Designing a minibinder for an HscB domain protein

A helical glutamate, lying beside a strip of leucines and methionines, marks the binding site on this target, a co-chaperone HscB C-terminal oligomerisation domain-containing protein from Trichomonascaceae. The starting binder, 63 residues long, lays two helices across the site.

Target sequence: MFRQGIRVTLKRPLGRVFLRSYSTYYDLFPKTFPNGPPPKGQFMVDKGSLKREYIQLQSESHPDKAVNQDIEDDGKSSQISVAYKALLNPLHRAENILLSRGVDALAEKDSLTDEELLMDVLMARESIADAETREDLEQIRKENDSRIAESEKILDQAFQKDDLEAARAETVKLSYWQSIRHQINEKENS

Starting binder: SKEKKKEIQEEQKKYRARILYLIAYYKYAKEQGASEEELEEIERQIRRALQEFDDFLEEQMKQ

Here is the predicted structure of the unmutated complex.
Amino acid sequence: MFRQGIRVTLKRPLGRVFLRSYSTYYDLFPKTFPNGPPPKGQFMVDKGSLKREYIQLQSESHPDKAVNQDIEDDGKSSQISVAYKALLNPLHRAENILLSRGVDALAEKDSLTDEELLMDVLMARESIADAETREDLEQIRKENDSRIAESEKILDQAFQKDDLEAARAETVKLSYWQSIRHQINEKENS
Amino acid sequence: SKEKKKEIQEEQKKYRARILYLIAYYKYAKEQGASEEELEEIERQIRRALQEFDDFLEEQMKQ
Repeated sequence: MFRQGIRVTLKRPLGRVFLRSYSTYYDLFPKTFPNGPPPKGQFMVDKGSLKREYIQLQSESHPDKAVNQDIEDDGKSSQISVAYKALLNPLHRAENILLSRGVDALAEKDSLTDEELLMDVLMARESIADAETREDLEQIRKENDSRIAESEKILDQAFQKDDLEAARAETVKLSYWQSIRHQINEKENS
Repeated sequence: SKEKKKEIQEEQKKYRARILYLIAYYKYAKEQGASEEELEEIERQIRRALQEFDDFLEEQMKQ
């Protein structure tokens, strides 16, 4: 999990092969995001509106299951699904915005000098390894979910100021909390 | 058993101490004007120590 330094175990969304026809996933959902991505629009997502628009777009893309030889049809429905799932995840959402601005937040090596962050990550990993009951895991999950929520708030502020370096730094932190969430889920399902 | 759990926790402390030491060493070397090559070597040591700790925790969870 820490291979090549502090590396998240979560794979990037399949949307890595997403074509440049759209600058961000926000652009696929103009009703939910009439002002597009930050800084003009909001980082935070109205999940109810997004779900309704997602359902509408999918209904329009393939109303039937007929044999489809049109690559545009298959590609559009897949792009909508990838974008929807990514927008629900603040890490993938932030990565997408930053990538549209020429910043690949997770491509370069992480800074290894933030001792407090590293210790928080290591202690969380230890707590998961030490957990013996479902209640132990739920306590760890609550703490981790709080960190995810705080990172999302900080990202919202950074993107509103168009502070891409602050947004990039917080995206790295959020990637650790998402990795921890994945590890909790993996142990719970073991 | 309580004895095995204490042994695991003591090993965890050793990994943390080594990682913290290497981070402090990196910061000190950078402040002293160490070359990029020296700083990269210290970073490799930190990454190796992190990987070793991750491997230890993974083995702990298999027990």

All structures and effects on binding here are computed from a model's assessment of the interface, not measured. Each design makes replacements in the incumbent, the best binder so far.

Design 1. What does I23K/R47H/F53R do, given that I23 grazes target L112 and L118, R47 rests on target Q4, K109 and L112, and F53 covers target L122 and E126? Result: The predicted effect is strongly negative, and the starting binder stays. No reliable pose emerges. New charges beside the target's leucines may be costly, but no replacement is isolated.

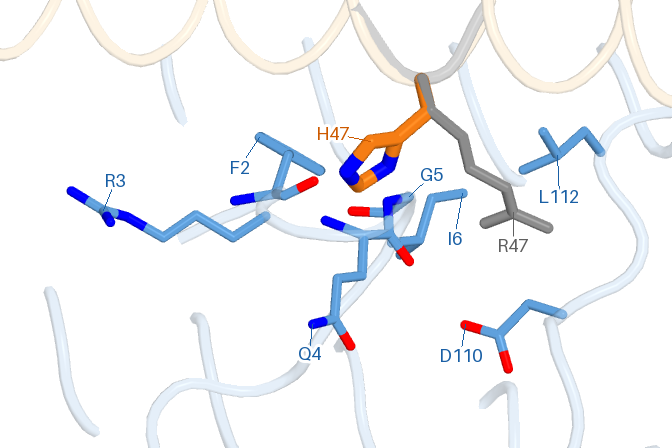
R47H overlaid on the incumbent's pose near target Q4 and L112, with the old side chain gray, the new one orange and target residues blue. Throughout, dashed lines are the polar contacts of just the one model drawn; the text goes by what most predictions agree on, which may be fewer bonds.

Design 2. Binder K27 hydrogen-bonds to the backbone of target T113 and forms a salt bridge with target E115. How does K27Y fare? Result: The modelled interface deteriorates sharply, leaving the binder's placement uncertain. Tyrosine cannot keep the charge pair, and its ring may fit poorly here.

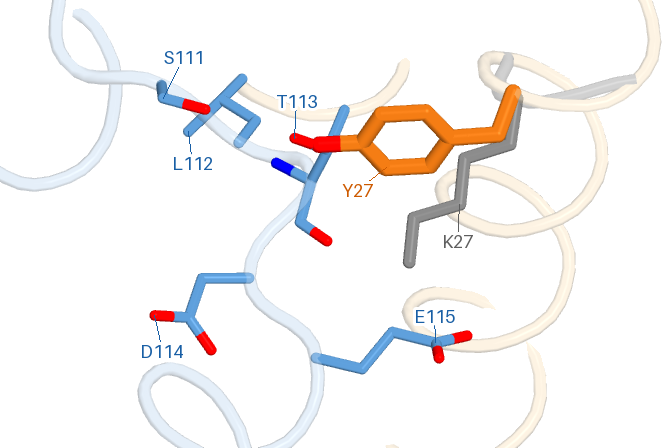
K27Y overlaid on the incumbent's pose near target T113 and E115.

Design 3. What follows from Y26W/F53L/M61L, where Y26 meets target T113, F53 meets target L122 and E126, and M61 meets target I128, A129 and K187? Result: Predicted affinity is much lower, with no dependable pose. The side chains stay hydrophobic, which suggests that shape matters at one or more of these positions.

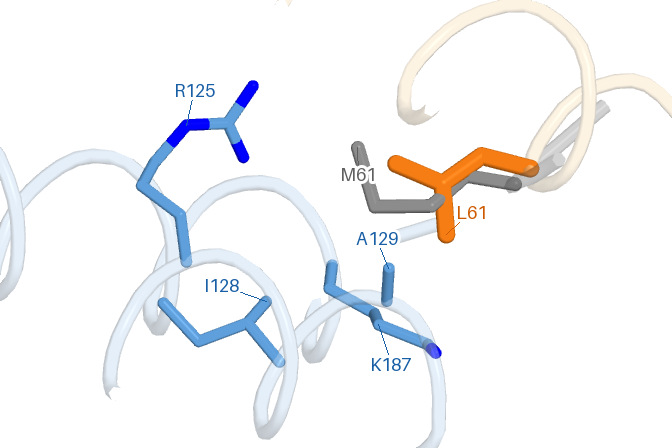
M61L overlaid on the incumbent's pose near target I128, A129 and K187.

Design 4. Binder R16 lies against target E126 and pairs with its charge. What does R16L do? Result: The modelled interaction gets weaker, and the binder cannot be placed with confidence. Losing the salt bridge is the likely cause.

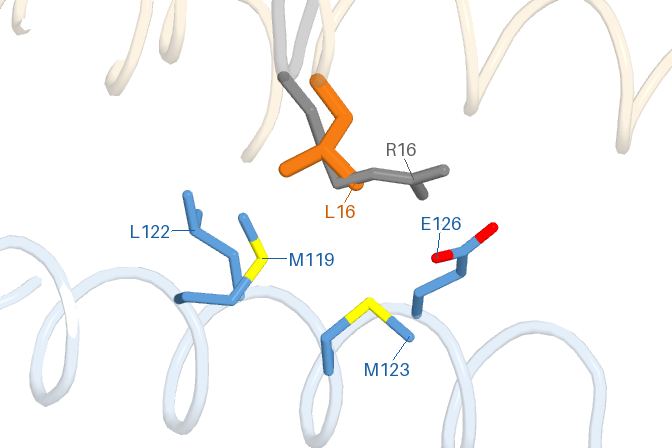
R16L beside target M119, L122, M123 and E126.

Design 5. Binder Q12 touches target E126 and hydrogen-bonds to target D130, R47 rests on target Q4, K109 and L112, and D54 pairs with target R125. What about Q12A/R47E/D54E? Result: It is predicted to destabilize the complex. A12 loses the hydrogen bond, E47 only brushes target V8, and E54 keeps the salt bridge. The pose shifts, parting binder K5 from target E132 and binder Y26 from target T113. These losses may share the blame.

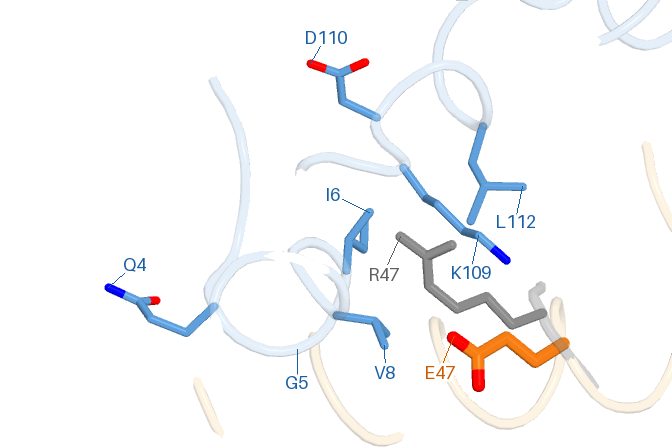
R47E with target Q4, V8, K109 and L112.

Design 6. How does R16K/I23M/L50K fare, when R16 pairs with target E126, I23 skims target L112 and L118, and L50 sits against target F2 and L122? Result: The modelled interaction gets far weaker, and no trustworthy pose appears. Lysine at position 50 may bury a charge among nonpolar groups, though the other replacements could contribute.

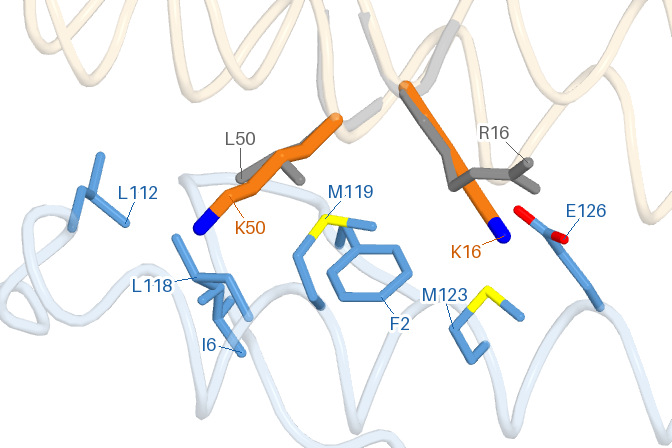
R16K/L50K overlaid on the incumbent's pose near target F2, L118 and E126.

Design 7. What happens when L50V alone alters that contact with target F2 and L122? Result: The modelled interface improves, and this design becomes the incumbent. V50 settles against target L118, while binder R47 leaves target K109. A compact, beta-branched hydrophobic side chain may fit this spot better.

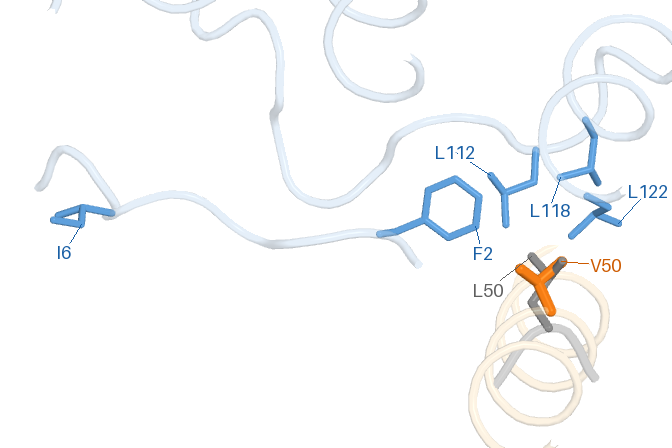
L50V with target F2, L118 and L122.

Design 8. Binder E43 makes only glancing contact with target S111 and T113. What does E43H do? Result: The predicted effect is strongly negative. No reliable pose is found, and the faint original contacts do not explain so large a change.

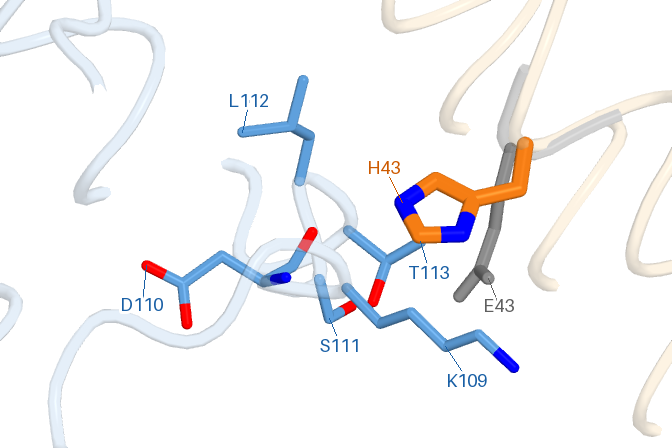
E43H overlaid on the incumbent's pose near target D110, S111 and T113.

Design 9. Binder R47 now leans on target L112. How does R47H fare alone? Result: Predicted affinity is lower. H47 still meets target L112, and binder I23 gains contact with target L118, so lost packing is no clear explanation. Histidine is mostly neutral, and the missing positive charge may matter.

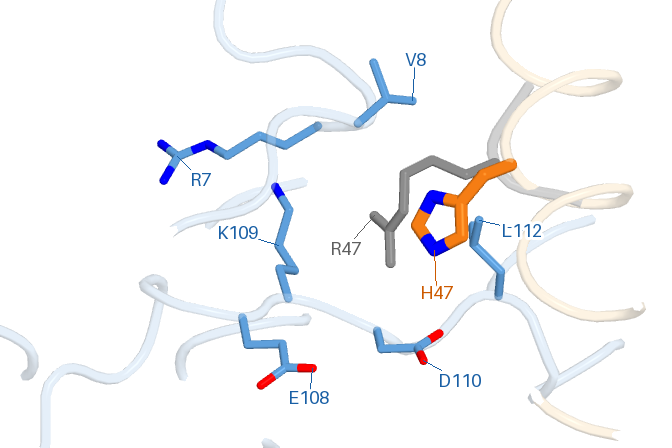
R47H with target E108, D110 and L112.

Design 10. What comes of L20M/I23A/R47K, where L20 lies on target E115 and M119, I23 on target E115, and R47 on target L112? Result: The set is predicted to stabilize the complex and is carried forward. M20 keeps the old contacts and adds target L118, which binder V50 releases, while binder R16 gains target M123. A23 scarcely reaches the target, and K47 has no lasting contact. Flexible methionine may use the room alanine frees, but their contributions cannot be separated.

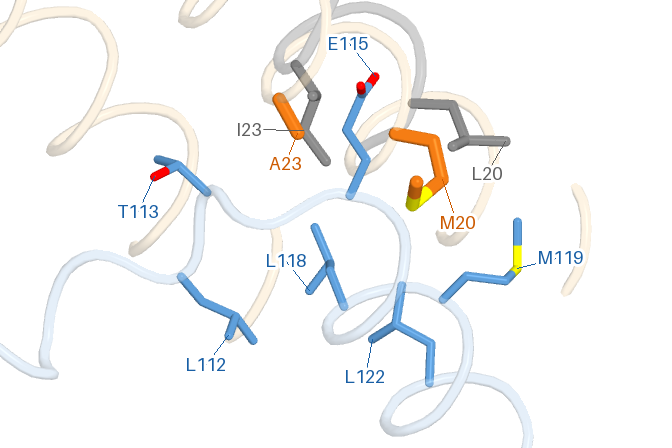
L20M/I23A with target E115, L118 and M119.

Design 11. Binder A24 just reaches target E115. What does A24S do? Result: Predicted affinity is about the same, so the incumbent stays. S24 hydrogen-bonds to target E115, perhaps merely trading away similar bonds to water.

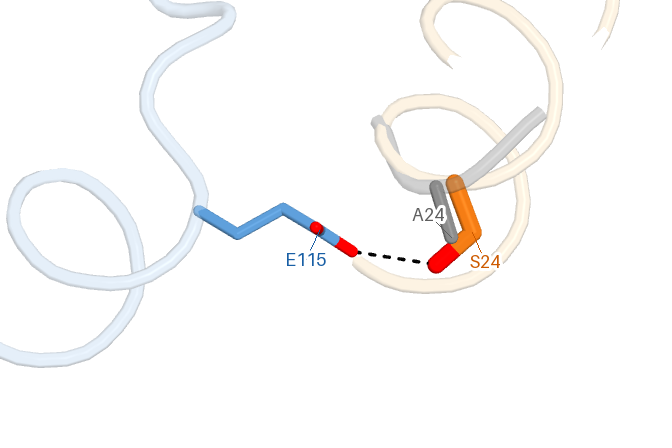
A24S beside target E115.

Design 12. Binder E10 has no steady partner on the target, V50 now touches target F2, and D54 pairs with target R125. What about E10A/V50I/D54E? Result: The predicted effect is positive, giving a new incumbent. E54 keeps the salt bridge, and neither A10 nor I50 holds a persistent contact. The contacts leave the gain unexplained, though alanine and glutamate may help by favoring helix.

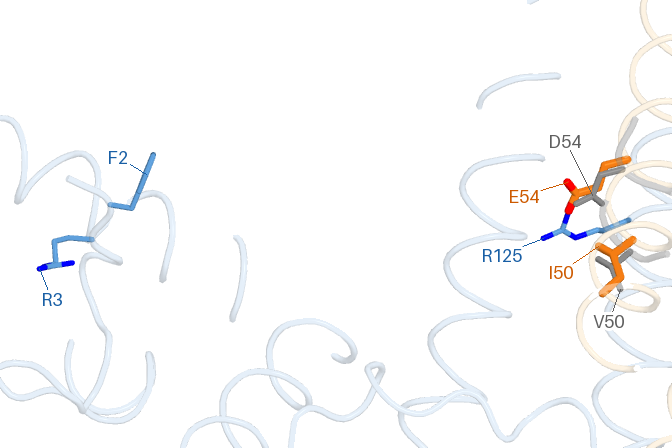
V50I/D54E with target F2, R3 and R125.

Design 13. Binder F53 covers target L122 and E126. How does F53L fare alone? Result: The modelled interface deteriorates. L53 only grazes those residues, suggesting that the aromatic ring fills space that leucine cannot.

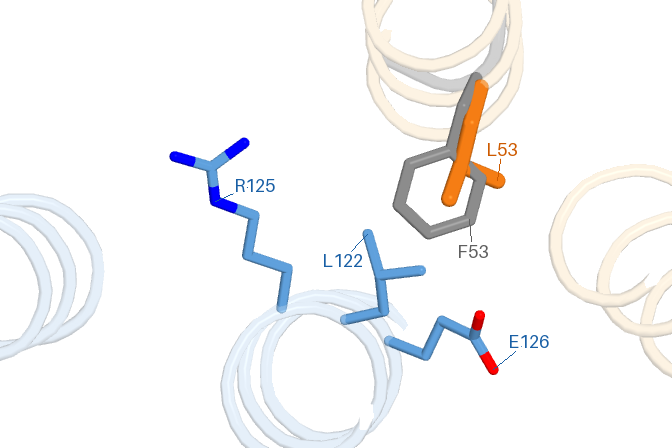
F53L with target L122, R125 and E126.

Design 14. What does A24S/E43H/E58Q do, when A24 skims target E115 and neither E43 nor E58 steadily engages the target? Result: The modelled interaction is essentially unchanged, and the incumbent remains. S24 hydrogen-bonds to target E115, and H43 to the backbone of target D110. Since E43H is so damaging in design 8, its effect seems to depend on the surrounding sequence.

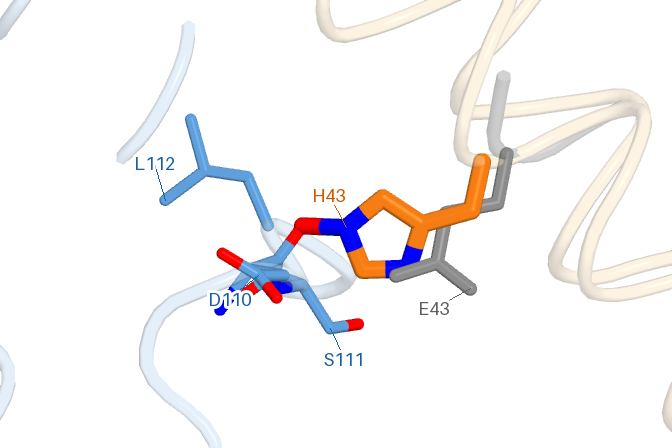
E43H with target D110, S111 and L112.

Design 15. Binder A24 brushes target E115, E54 pairs with target R125, and Q60 hydrogen-bonds to target D130 and the backbone of target A129. What follows from A24Y/E54D/Q60Y? Result: It is predicted to destabilize the complex greatly. Y24 rests on target E115 and D54 keeps the salt bridge, but Y60 meets target A129 without the hydrogen bonds. Binder L57 loses target A129, and binder M61 loses target K187. The bulky Y60 may pry this end loose, although it is not tested alone.

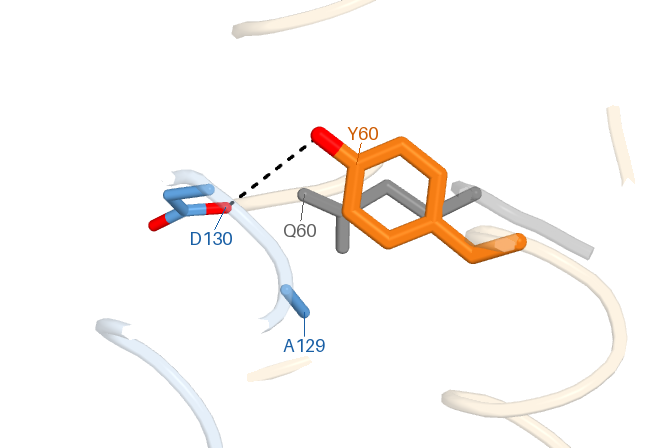
Q60Y with target A129 and D130.

Design 16. How does A24N/K27T/Q60N fare, with A24 grazing target E115, K27 now only skimming target T113, and Q60 bonded to target A129 and D130? Result: Predicted affinity is far lower, with no dependable pose. Asparagine may be too short for glutamine's hydrogen bonds, and all the new residues favor helix less than the old.

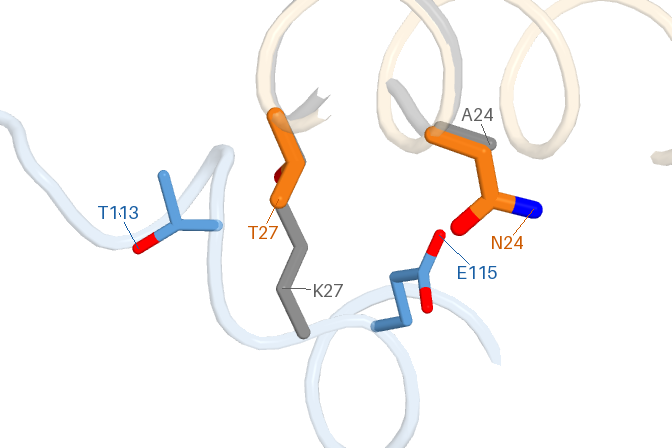
A24N/K27T overlaid on the incumbent's pose near target T113 and E115.

The best binder is design 12, which carries E10A/L20M/I23A/R47K/L50I/D54E relative to the start. Its interface is confidently modelled, and its predicted affinity is far higher.

Final binder: SKEKKKEIQAEQKKYRARIMYLAAYYKYAKEQGASEEELEEIERQIKRAIQEFEDFLEEQMKQ

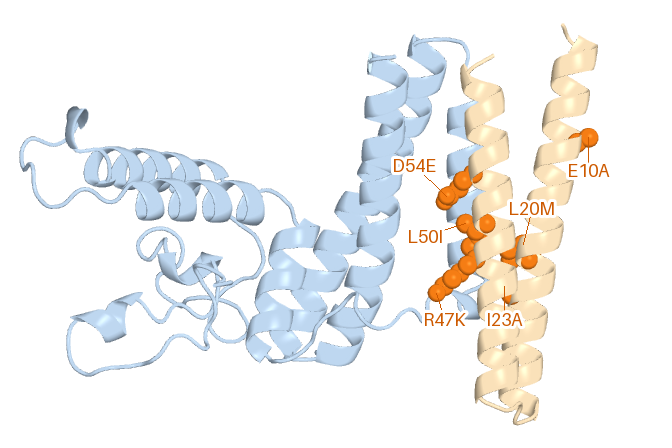
The whole final complex, with the target pale blue, the binder pale orange and side chains that differ from the start as orange spheres.

The predictions favor a hydrophobic center, with binder I19 and M20 over the target's L118, M119 and L122 strip, and aromatic F53 against target L122 and E126. At one end, binder Y26 and I46 meet target T113 and L112 respectively. At the other, nonpolar binder L57 and M61 gather around target A129.

Around this center, they favor complementary polar groups: binder R16 for target E126, K5 for target E132, an acid at position 54 for target R125, and glutamines at 12 and 60 for target D130. The best design also has a small residue at binder position 23, a positive one at 47 and a beta-branched one at 50. The predictions argue against leucine at 16 or 53, tyrosine at 27 and histidine at 47, and less certainly against replacing Q60 or adding charges that face the target's leucines. Extra hydrogen bonds at the rim bring no clear predicted gain.